Recognition of a Dreissena polymorpha PHD-type domain by a nanobody

The surface covered by the binder on this PHD-type domain-containing protein from Dreissena polymorpha comprised short strands, one face of a helix and loops rich in aspartate. The binder was a nanobody of 124 residues. All structures and outcomes described here were computed, and none was checked by experiment.

Target sequence: MPPKKSNRNNCEDCKKEVGSDDKALVCCVCEKWHHINCQHVPMDDYKFLTKSDDSIQWYCKSCRGASQKLLKMLTLVSKRQDQLEEEVKKYTVD

Starting nanobody: QVQLVESGGGSVQAGGSLRLSCAASGSTISTYAMAWFRQAPGKGREGVAVIRDGRPYFDAVKGRFTISQDNAKNTLYLQMNSLKPEDTAMYYCAAAENLNYQVRGLHEDEYDYWGQGTQVTVSS

Co-folded model of the target and the binder:
Amino acid sequence: MPPKKSNRNNCEDCKKEVGSDDKALVCCVCEKWHHINCQHVPMDDYKFLTKSDDSIQWYCKSCRGASQKLLKMLTLVSKRQDQLEEEVKKYTVD
Amino acid sequence: QVQLVESGGGSVQAGGSLRLSCAASGSTISTYAMAWFRQAPGKGREGVAVIRDGRPYFDAVKGRFTISQDNAKNTLYLQMNSLKPEDTAMYYCAAAENLNYQVRGLHEDEYDYWGQGTQVTVSS
């Protein structure tokens, strides 16, 4: 289901609004906002992430474990697909 | 190395509208995170709206202001509707070379380039 577009930014952890002066991150998986204090993100890590490009992505605690497992499974599937493609090439007629 | 010049400010009665423009030169704005900030007298500079990759990420004024950009004209806009006296401030255009999409982008120290500002005055 595609996520609903909204200007409302409540923290998923404490259910309070993320104010304009609050430091918060949106999880790249669940797409919910989290105060850095609620997720125990140190200020130095937040500052580093802020100036990083999009190749570095933050996951909230609940999504982090599940996403790592999924990424590992996709890597294994991709390697198997490459192996099958090489095997198919051996049997194709030129 | 982007230069930013704001325009479109002025005086308007409460309930009115203004459209601010930020003309950019030296670089294309499509590669930057762009934002509007404002500073009222005696207050700090606060983020109003942020846009990157052509999509708005924040609107602090609950749907009254709309940020947009025209990449062909290399120009950032802020459409300001239903203006109130508390919207009176100097408005600034800002650009950041790197701003991770997972942050809100509302703090002035996150932005690298700034315009000189355009004054908006809303009378009751």

Residues are numbered sequentially along each chain, without an antibody numbering scheme. The starting nanobody approached mainly through its third hypervariable loop, CDR3, which reached from the target's Val18 and Trp33, across the strand bearing Val26, to the helix bearing Tyr46, Thr50 and Lys51. Every replacement was made in the binder. Each variant was compared with the baseline, the best design up to that point, and was carried forward only if it improved on it.

1. Asn98Trp/Leu99Met/Gln102Met altered CDR3. The backbone of Asn98 had hydrogen-bonded to target Lys51, and Leu99 had grazed Thr50 and Ser52. Gln102 had hydrogen-bonded to the target backbone at Val26 and Trp58, packing against both and Gln57. The variant's predicted grip was far looser than before. No reliable placement emerged. Methionine cannot reproduce an amide's hydrogen bonds, a plausible cause, although the other replacements may have contributed.

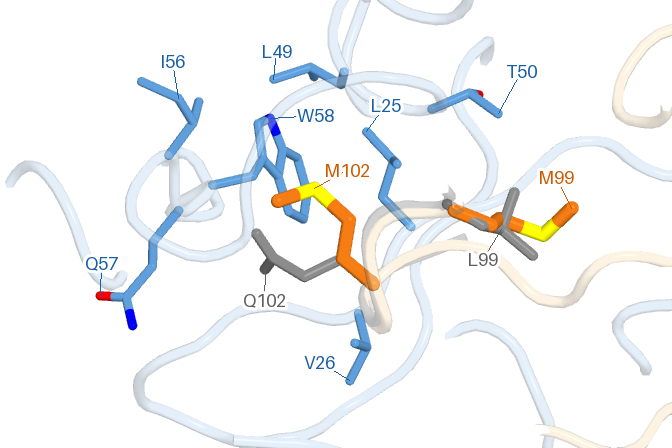
Gln102Met and Leu99Met near target Val26, Thr50 and Trp58, with old side chains gray, new ones orange and target residues blue. Each close-up shows one of several predicted models, with close polar atoms joined by dashes; the description keeps to bonds found in a majority of the models.

2. Tyr101Phe/Arg104Val removed a hydroxyl and a positive charge. Tyr101 had rested on target Asp54, bonding to it through the backbone, while Arg104 had hydrogen-bonded to the backbone of Val18 and Gly19 and packed on Val18 and Trp33. The computed consequence was preserved binding. The pose shifted and Phe101 made no lasting contact, but Val104 lay against target Ala24 and Trp33 and paired backbones with Ala24, perhaps offsetting the losses.

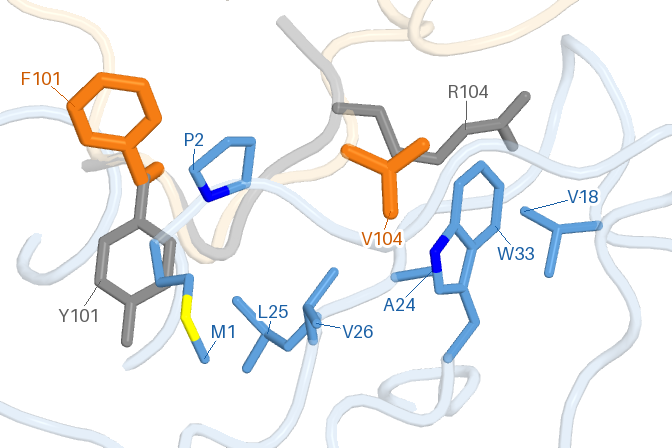
Arg104Val and Tyr101Phe near target Val18, Ala24 and Trp33.

3. Asp112Trp replaced a CDR3 residue that had formed a salt bridge with target Lys51. Against the baseline, the computed outcome was strongly negative for binding. The complex could not be modelled with confidence. The large indole may have been hard to accommodate beside the lysine, and it offered no complementary charge.

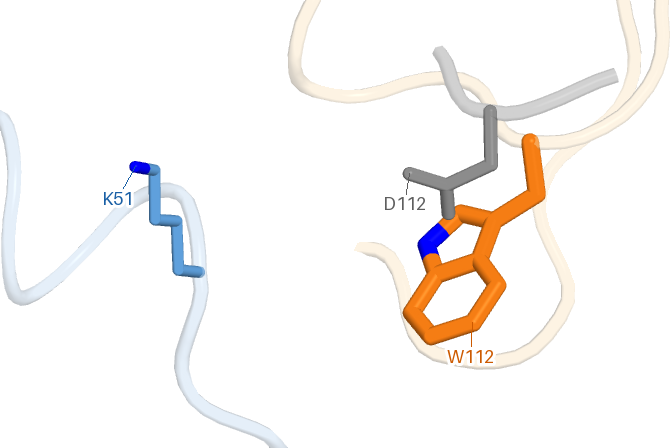
Asp112Trp beside target Lys51.

4. Leu99Asn/Asn100Arg/Tyr101Phe changed consecutive residues. Between the lightly engaged Leu99 and Tyr101 on target Asp54, Asn100 had packed on Leu49 and Thr50 and hydrogen-bonded to Ser52 and the backbone of Thr50, Asp53 and Ile56. Given these replacements, the binder was predicted to bind far worse. Its position became uncertain. Phe101 had been tolerated in variant 2, so suspicion fell on the other changes, particularly a long, charged arginine in a site fitted by a small amide.

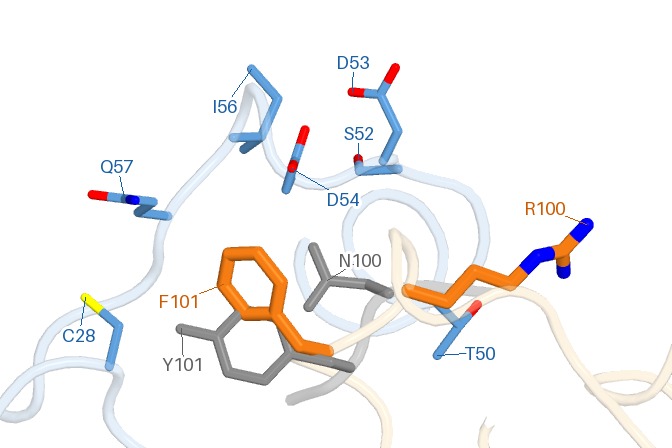
Asn100Arg and Tyr101Phe near target Thr50, Ser52, Asp54 and Ile56.

5. Asn100Gln/Arg104Leu lengthened the amide lying against target Leu49 and Thr50 and replaced the arginine on Val18 and Trp33. With this pair introduced, the model showed steady binding. Gln100 kept the packing and the hydrogen bonds to the target backbone at Thr50 and Ile56, though not those to Ser52 and Asp53. Leu104 settled against target Ala24, Val26 and Trp33, suggesting that this patch accepted a nonpolar partner in place of arginine.

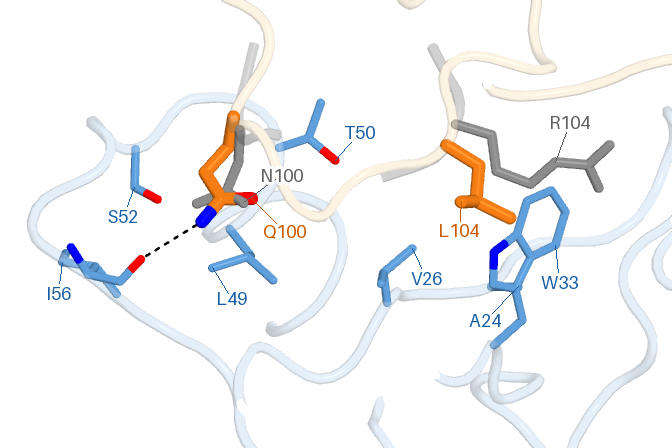
Asn100Gln and Arg104Leu near target Ala24, Trp33, Thr50 and Ile56.

6. Asp59Asn/Tyr101Asn combined a change in CDR2, where Asp59 had brushed target Asn7, with loss of the ring resting on Asp54. The modelled grip was neither tighter nor looser. Asn59 remained peripheral, while Asn101 retained the backbone hydrogen bond and packed on target Pro2 and Asp54. An aromatic ring was apparently unnecessary there.

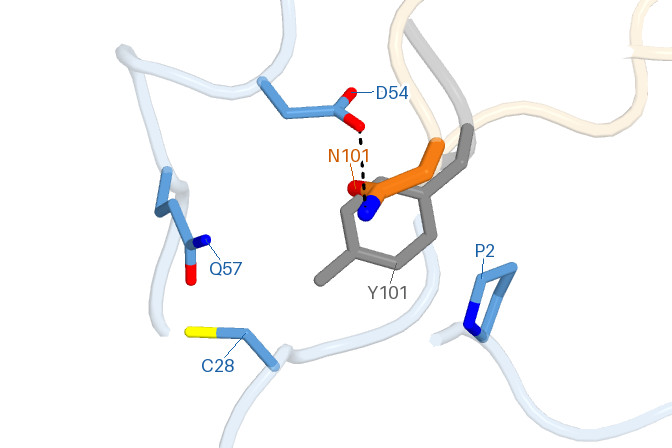
Tyr101Asn near target Pro2 and Asp54.

7. Ala96Asn enlarged a residue at the base of CDR3 that had scarcely reached target Lys51. The predicted consequence was weakened binding. Asn96 gained no substantial contact, while binder Asn98 lost its hydrogen bond to target Lys51 and binder Asn100 its packing on Thr50. The larger side chain probably disturbed the seating of the loop.

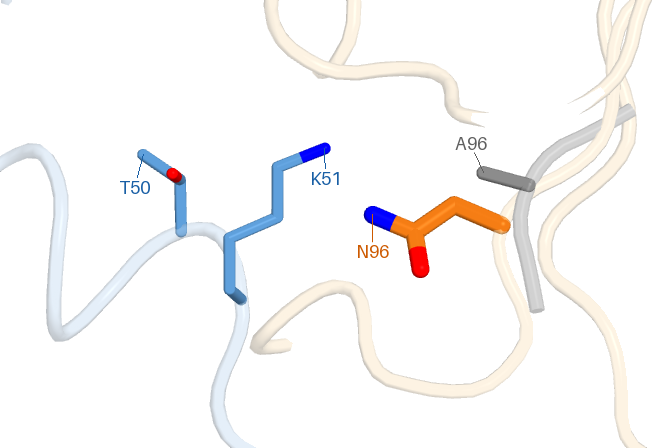
Ala96Asn near target Thr50 and Lys51.

8. Arg104Asn/Leu106Asn/Asp112Ser replaced the arginine on target Val18 and Trp33, a leucine skimming Ser20 and the aspartate paired with Lys51. The computed comparison was negative for binding. Asn104 packed on target Trp33 and hydrogen-bonded to Tyr46 and the Asp22 backbone, and Asn106 bonded to the backbone of Gly19 and Ser20. Ser112 disengaged, however, and binder Asn100 lost its bond to target Ile56. The new polar contacts seemingly failed to repay the losses, though no single replacement could be blamed.

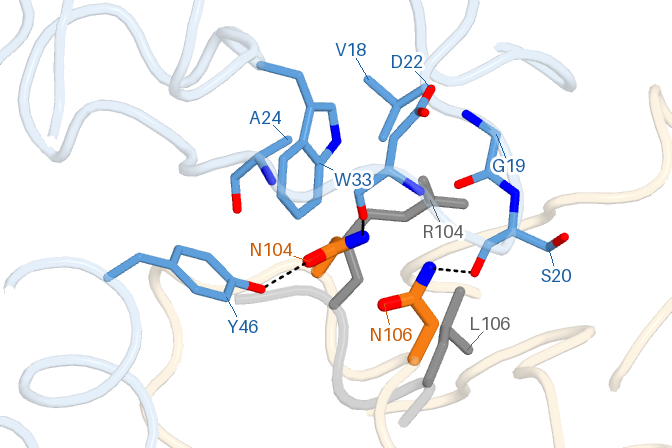
Arg104Asn and Leu106Asn near target Gly19, Ser20, Asp22, Trp33 and Tyr46.

9. Arg55Asn/Phe58Tyr/Val103Met involved two CDR2 residues, Arg55 without a stable contact and Phe58 just reaching target Asn9, together with the valine packed on Tyr46 and Thr50. This binder was expected to bind much worse. No dependable pose was found. Methionine may have been too long for the space against the helix, but its effect was not isolated.

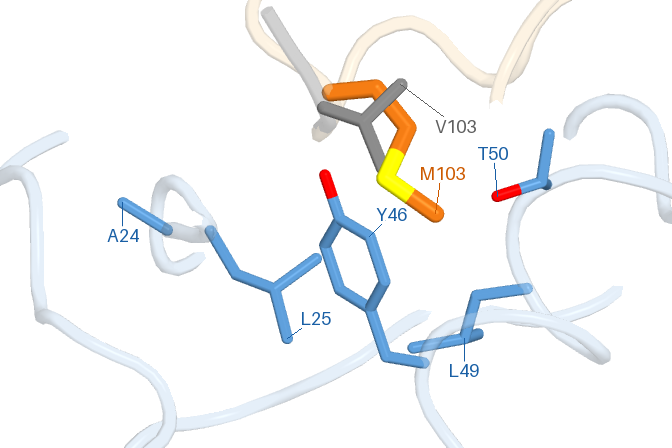
Val103Met near target Tyr46, Leu49 and Thr50.

10. Gln102Glu alone turned the amide bonded to the target backbone at Val26 and Trp58 into a carboxylate. Once it was introduced, the model showed far looser binding. The binder no longer docked convincingly. Glutamate has nearly the shape of glutamine, so the likely cause was chemical: its side chain cannot donate hydrogen bonds to backbone carbonyls, and its charge is costly to bury.

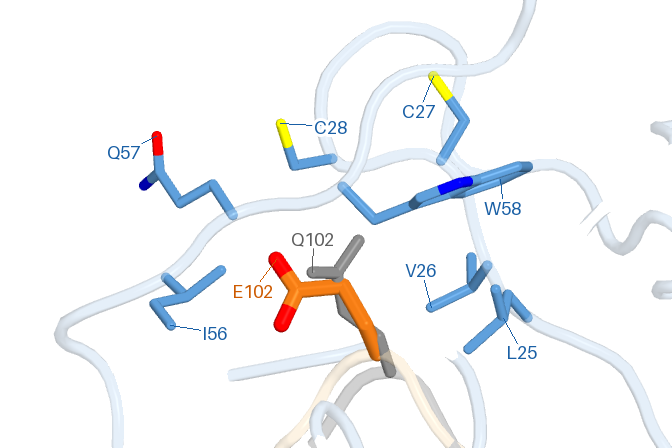
Gln102Glu near target Val26, Gln57 and Trp58.

11. Leu99Gln made polar a residue only marginally in contact with target Thr50 and Ser52. The predicted grip was looser than the baseline's. Gln99 merely grazed target Ser52. Although contacts appeared elsewhere, its neighbors Asn98 and Asn100 lost their backbone bonds to target Lys51 and Thr50, respectively. Leucine may therefore have served chiefly to shape the loop.

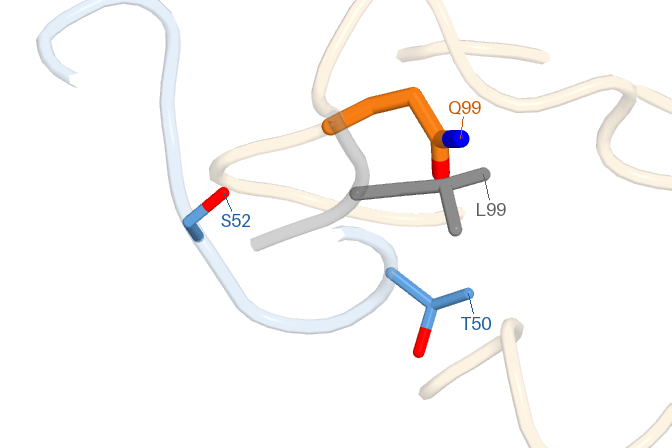
Leu99Gln near target Thr50 and Ser52.

12. Thr31Asn changed a CDR1 residue that had no persistent contact with the target. The computed consequence was unchanged binding. Asn31 was equally unengaged, consistent with a position outside the interface.

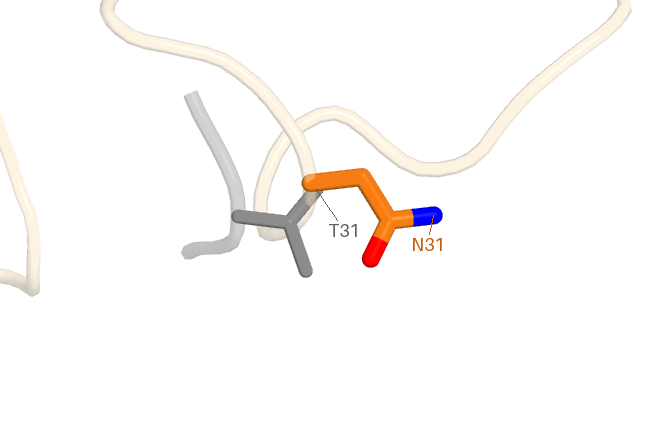
Thr31Asn, with no target residue close enough to be drawn.

13. Asn100Glu/Tyr101Thr/Val103Ile replaced the amide bonded into the target's Thr50 to Ile56 segment, the ring on Asp54 and the valine on Tyr46 and Thr50. The modelled outcome was sharply negative for binding. No trustworthy arrangement remained. Glu100 would have brought negative charge toward target Asp53 and Asp54 while removing a hydrogen-bond donor, but crowding by Ile103 or an effect of Thr101 could not be excluded.

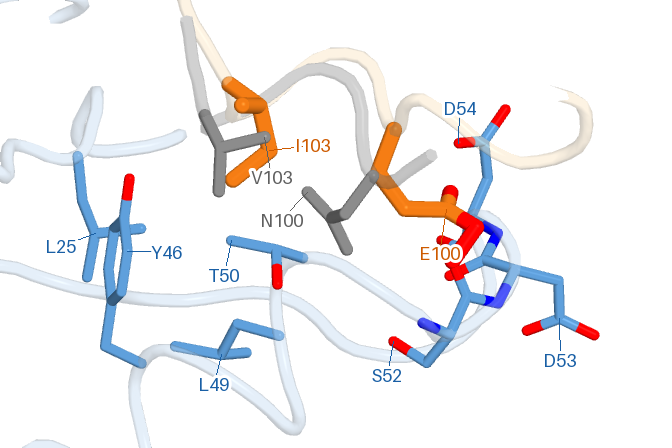
Asn100Glu and Val103Ile near target Tyr46, Thr50, Asp53 and Asp54.

14. Tyr101Asp/His107Pro/Glu110Asp touched separate parts of the interface. Tyr101 had lain on target Asp54, His107 had packed on Asp21 and hydrogen-bonded to Lys23, and Glu110 had packed on Thr50 with its backbone bonded to Lys51. So altered, the binder was predicted to bind worse. Asp101 left target Asp54 for a backbone bond to Lys5, and Pro107 hardly reached the target. Asp110 kept the Lys51 bond and gained one to Tyr46, but lost the Thr50 packing. Charge repulsion and reduced packing could both have contributed.

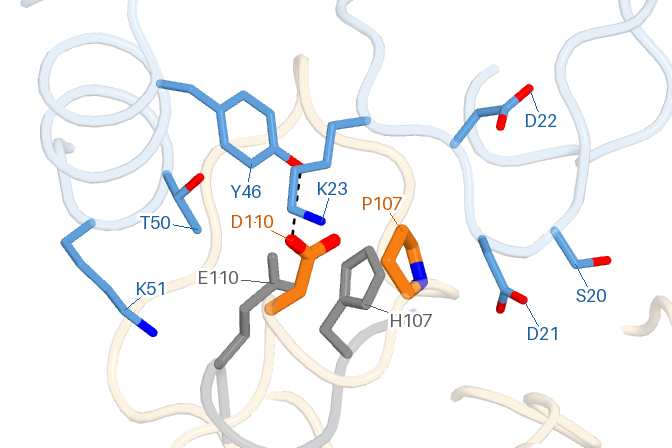
His107Pro and Glu110Asp near target Asp21, Lys23, Tyr46, Thr50 and Lys51.

15. Arg52Lys/Arg55Gln/Tyr57Leu replaced three CDR2 residues, none of which had maintained contact with the target. With these in place, the model showed tighter binding, and the variant became the baseline. Lys52 formed a salt bridge with target Asp54, while Gln55 and Leu57 stayed unengaged. The ion pair was the most apparent explanation, although the replacements were not tested separately.

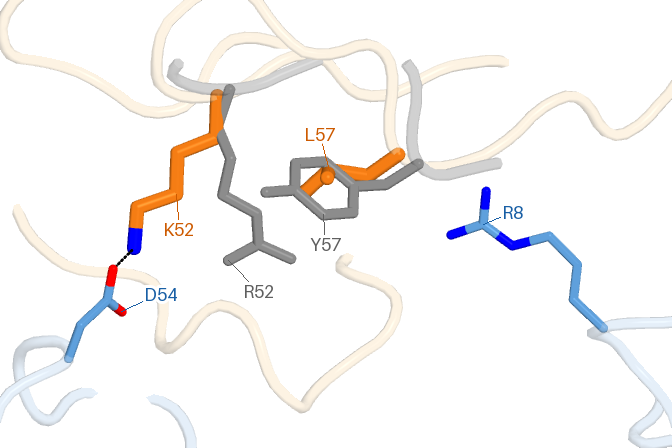
Arg52Lys and Tyr57Leu near target Arg8 and Asp54.

16. Arg104Thr shortened a residue that, in the new baseline, had packed on target Val18 and Trp33 and hydrogen-bonded to the backbone of Val18, Gly19 and Asp22. The predicted grip was tighter than before, and the replacement was carried forward. Thr104 kept only the Trp33 contact, but binder Phe58 now packed on target Asn9, Val18 and Trp33. Removing the arginine probably made room for that ring. Small size alone was no guarantee, since valine and asparagine here had brought no gain in combinations on the earlier baseline.

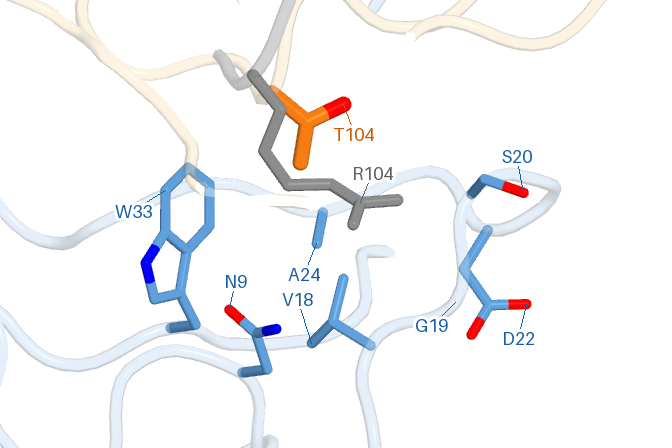
Arg104Thr near target Asn9, Val18 and Trp33.

17. Asp53Asn/Tyr101Arg changed two binder residues facing target Asp54. Binder Asp53 had held a like charge close to it, and Tyr101 had bonded to it through the backbone while packing on it and on Met1. The computed consequence was strengthened binding, and both replacements joined the baseline. Asn53 only brushed Asp54, and Arg101 kept the packing and backbone bond to it without forming a salt bridge. Relief of repulsion and a more positive charge beside the acidic loop were plausible, but inseparable, contributions.

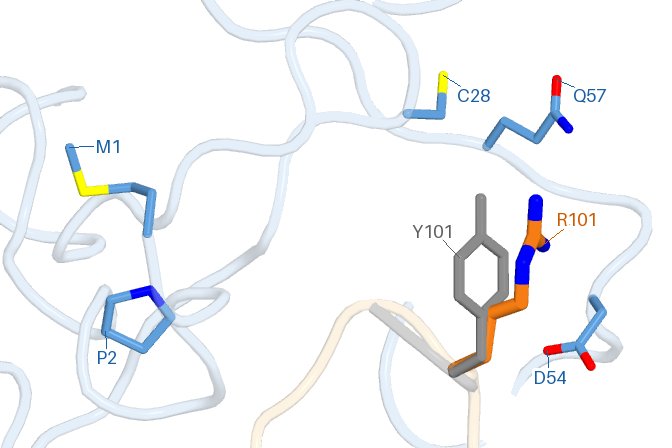
Tyr101Arg near target Met1, Pro2 and Asp54.

18. Lys52Arg/Asn98Ser restored the original arginine in place of the lysine paired with target Asp54, and shortened the asparagine that had packed on Lys51 and bonded to it through the backbone. Against the baseline, the computed outcome was strongly negative for binding. Yet Arg52 kept the salt bridge, and Ser98 hydrogen-bonded to the target backbone at Lys51 and Asp53. Packing on Lys51 was lost, but the contacts did not account for so large a decline.

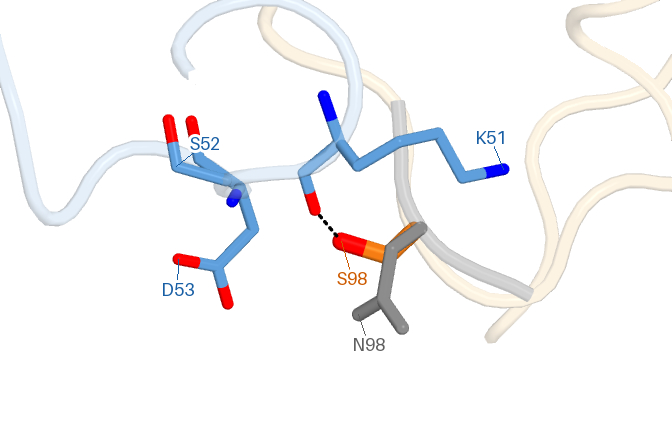
Asn98Ser near target Lys51, Ser52 and Asp53.

19. Glu110Ala truncated the residue that had packed on target Thr50 and bonded through its backbone to Lys51. Given this replacement, the binder was predicted to bind far worse. Ala110 retained the backbone bond, and binder Asp112 regained a salt bridge with target Lys51, but the Thr50 packing disappeared. The glutamate side chain probably mattered for its reach across the helix, and perhaps for its charge near the lysine.

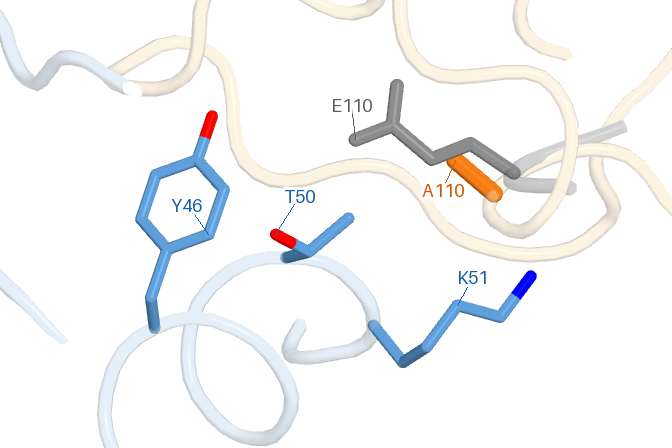
Glu110Ala near target Tyr46, Thr50 and Lys51.

The best design overall was variant 17, which carried Arg52Lys/Asp53Asn/Arg55Gln/Tyr57Leu/Tyr101Arg/Arg104Thr. It was predicted to bind far better than the starting nanobody, through a confidently modelled interface.

Final nanobody: QVQLVESGGGSVQAGGSLRLSCAASGSTISTYAMAWFRQAPGKGREGVAVIKNGQPLFDAVKGRFTISQDNAKNTLYLQMNSLKPEDTAMYYCAAAENLNRQVTGLHEDEYDYWGQGTQVTVSS

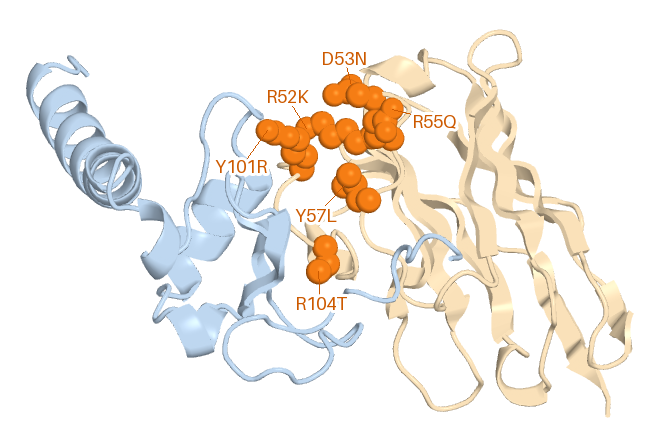
The final complex, with the target pale blue, the binder pale orange and the side chains that differ from the start as orange spheres.

The predictions favored an interface carried by neutral amides in CDR3: Gln102 against the target backbone at Val26 and Trp58, and asparagine, or possibly glutamine, at position 100 against the Thr50 to Ile56 segment. Along the target helix they favored the long side chain of Glu110, with Val103 and Asn98 retained, although these last two were changed only in combinations. Around target Trp33 they favored a compact threonine at binder position 104, leaving room for binder Phe58. Facing target Asp54, they favored the combination of Lys52, neutral Asn53 and Arg101.

The same predictions argued against charge at binder position 102, and probably at 100, against acidic residues facing target Asp54, and against shortening Glu110 or placing a bulky ring at 112. They also favored keeping the binder's small Ala96 and nonpolar Leu99, which hardly met the target but appeared to hold the contacting residues in place.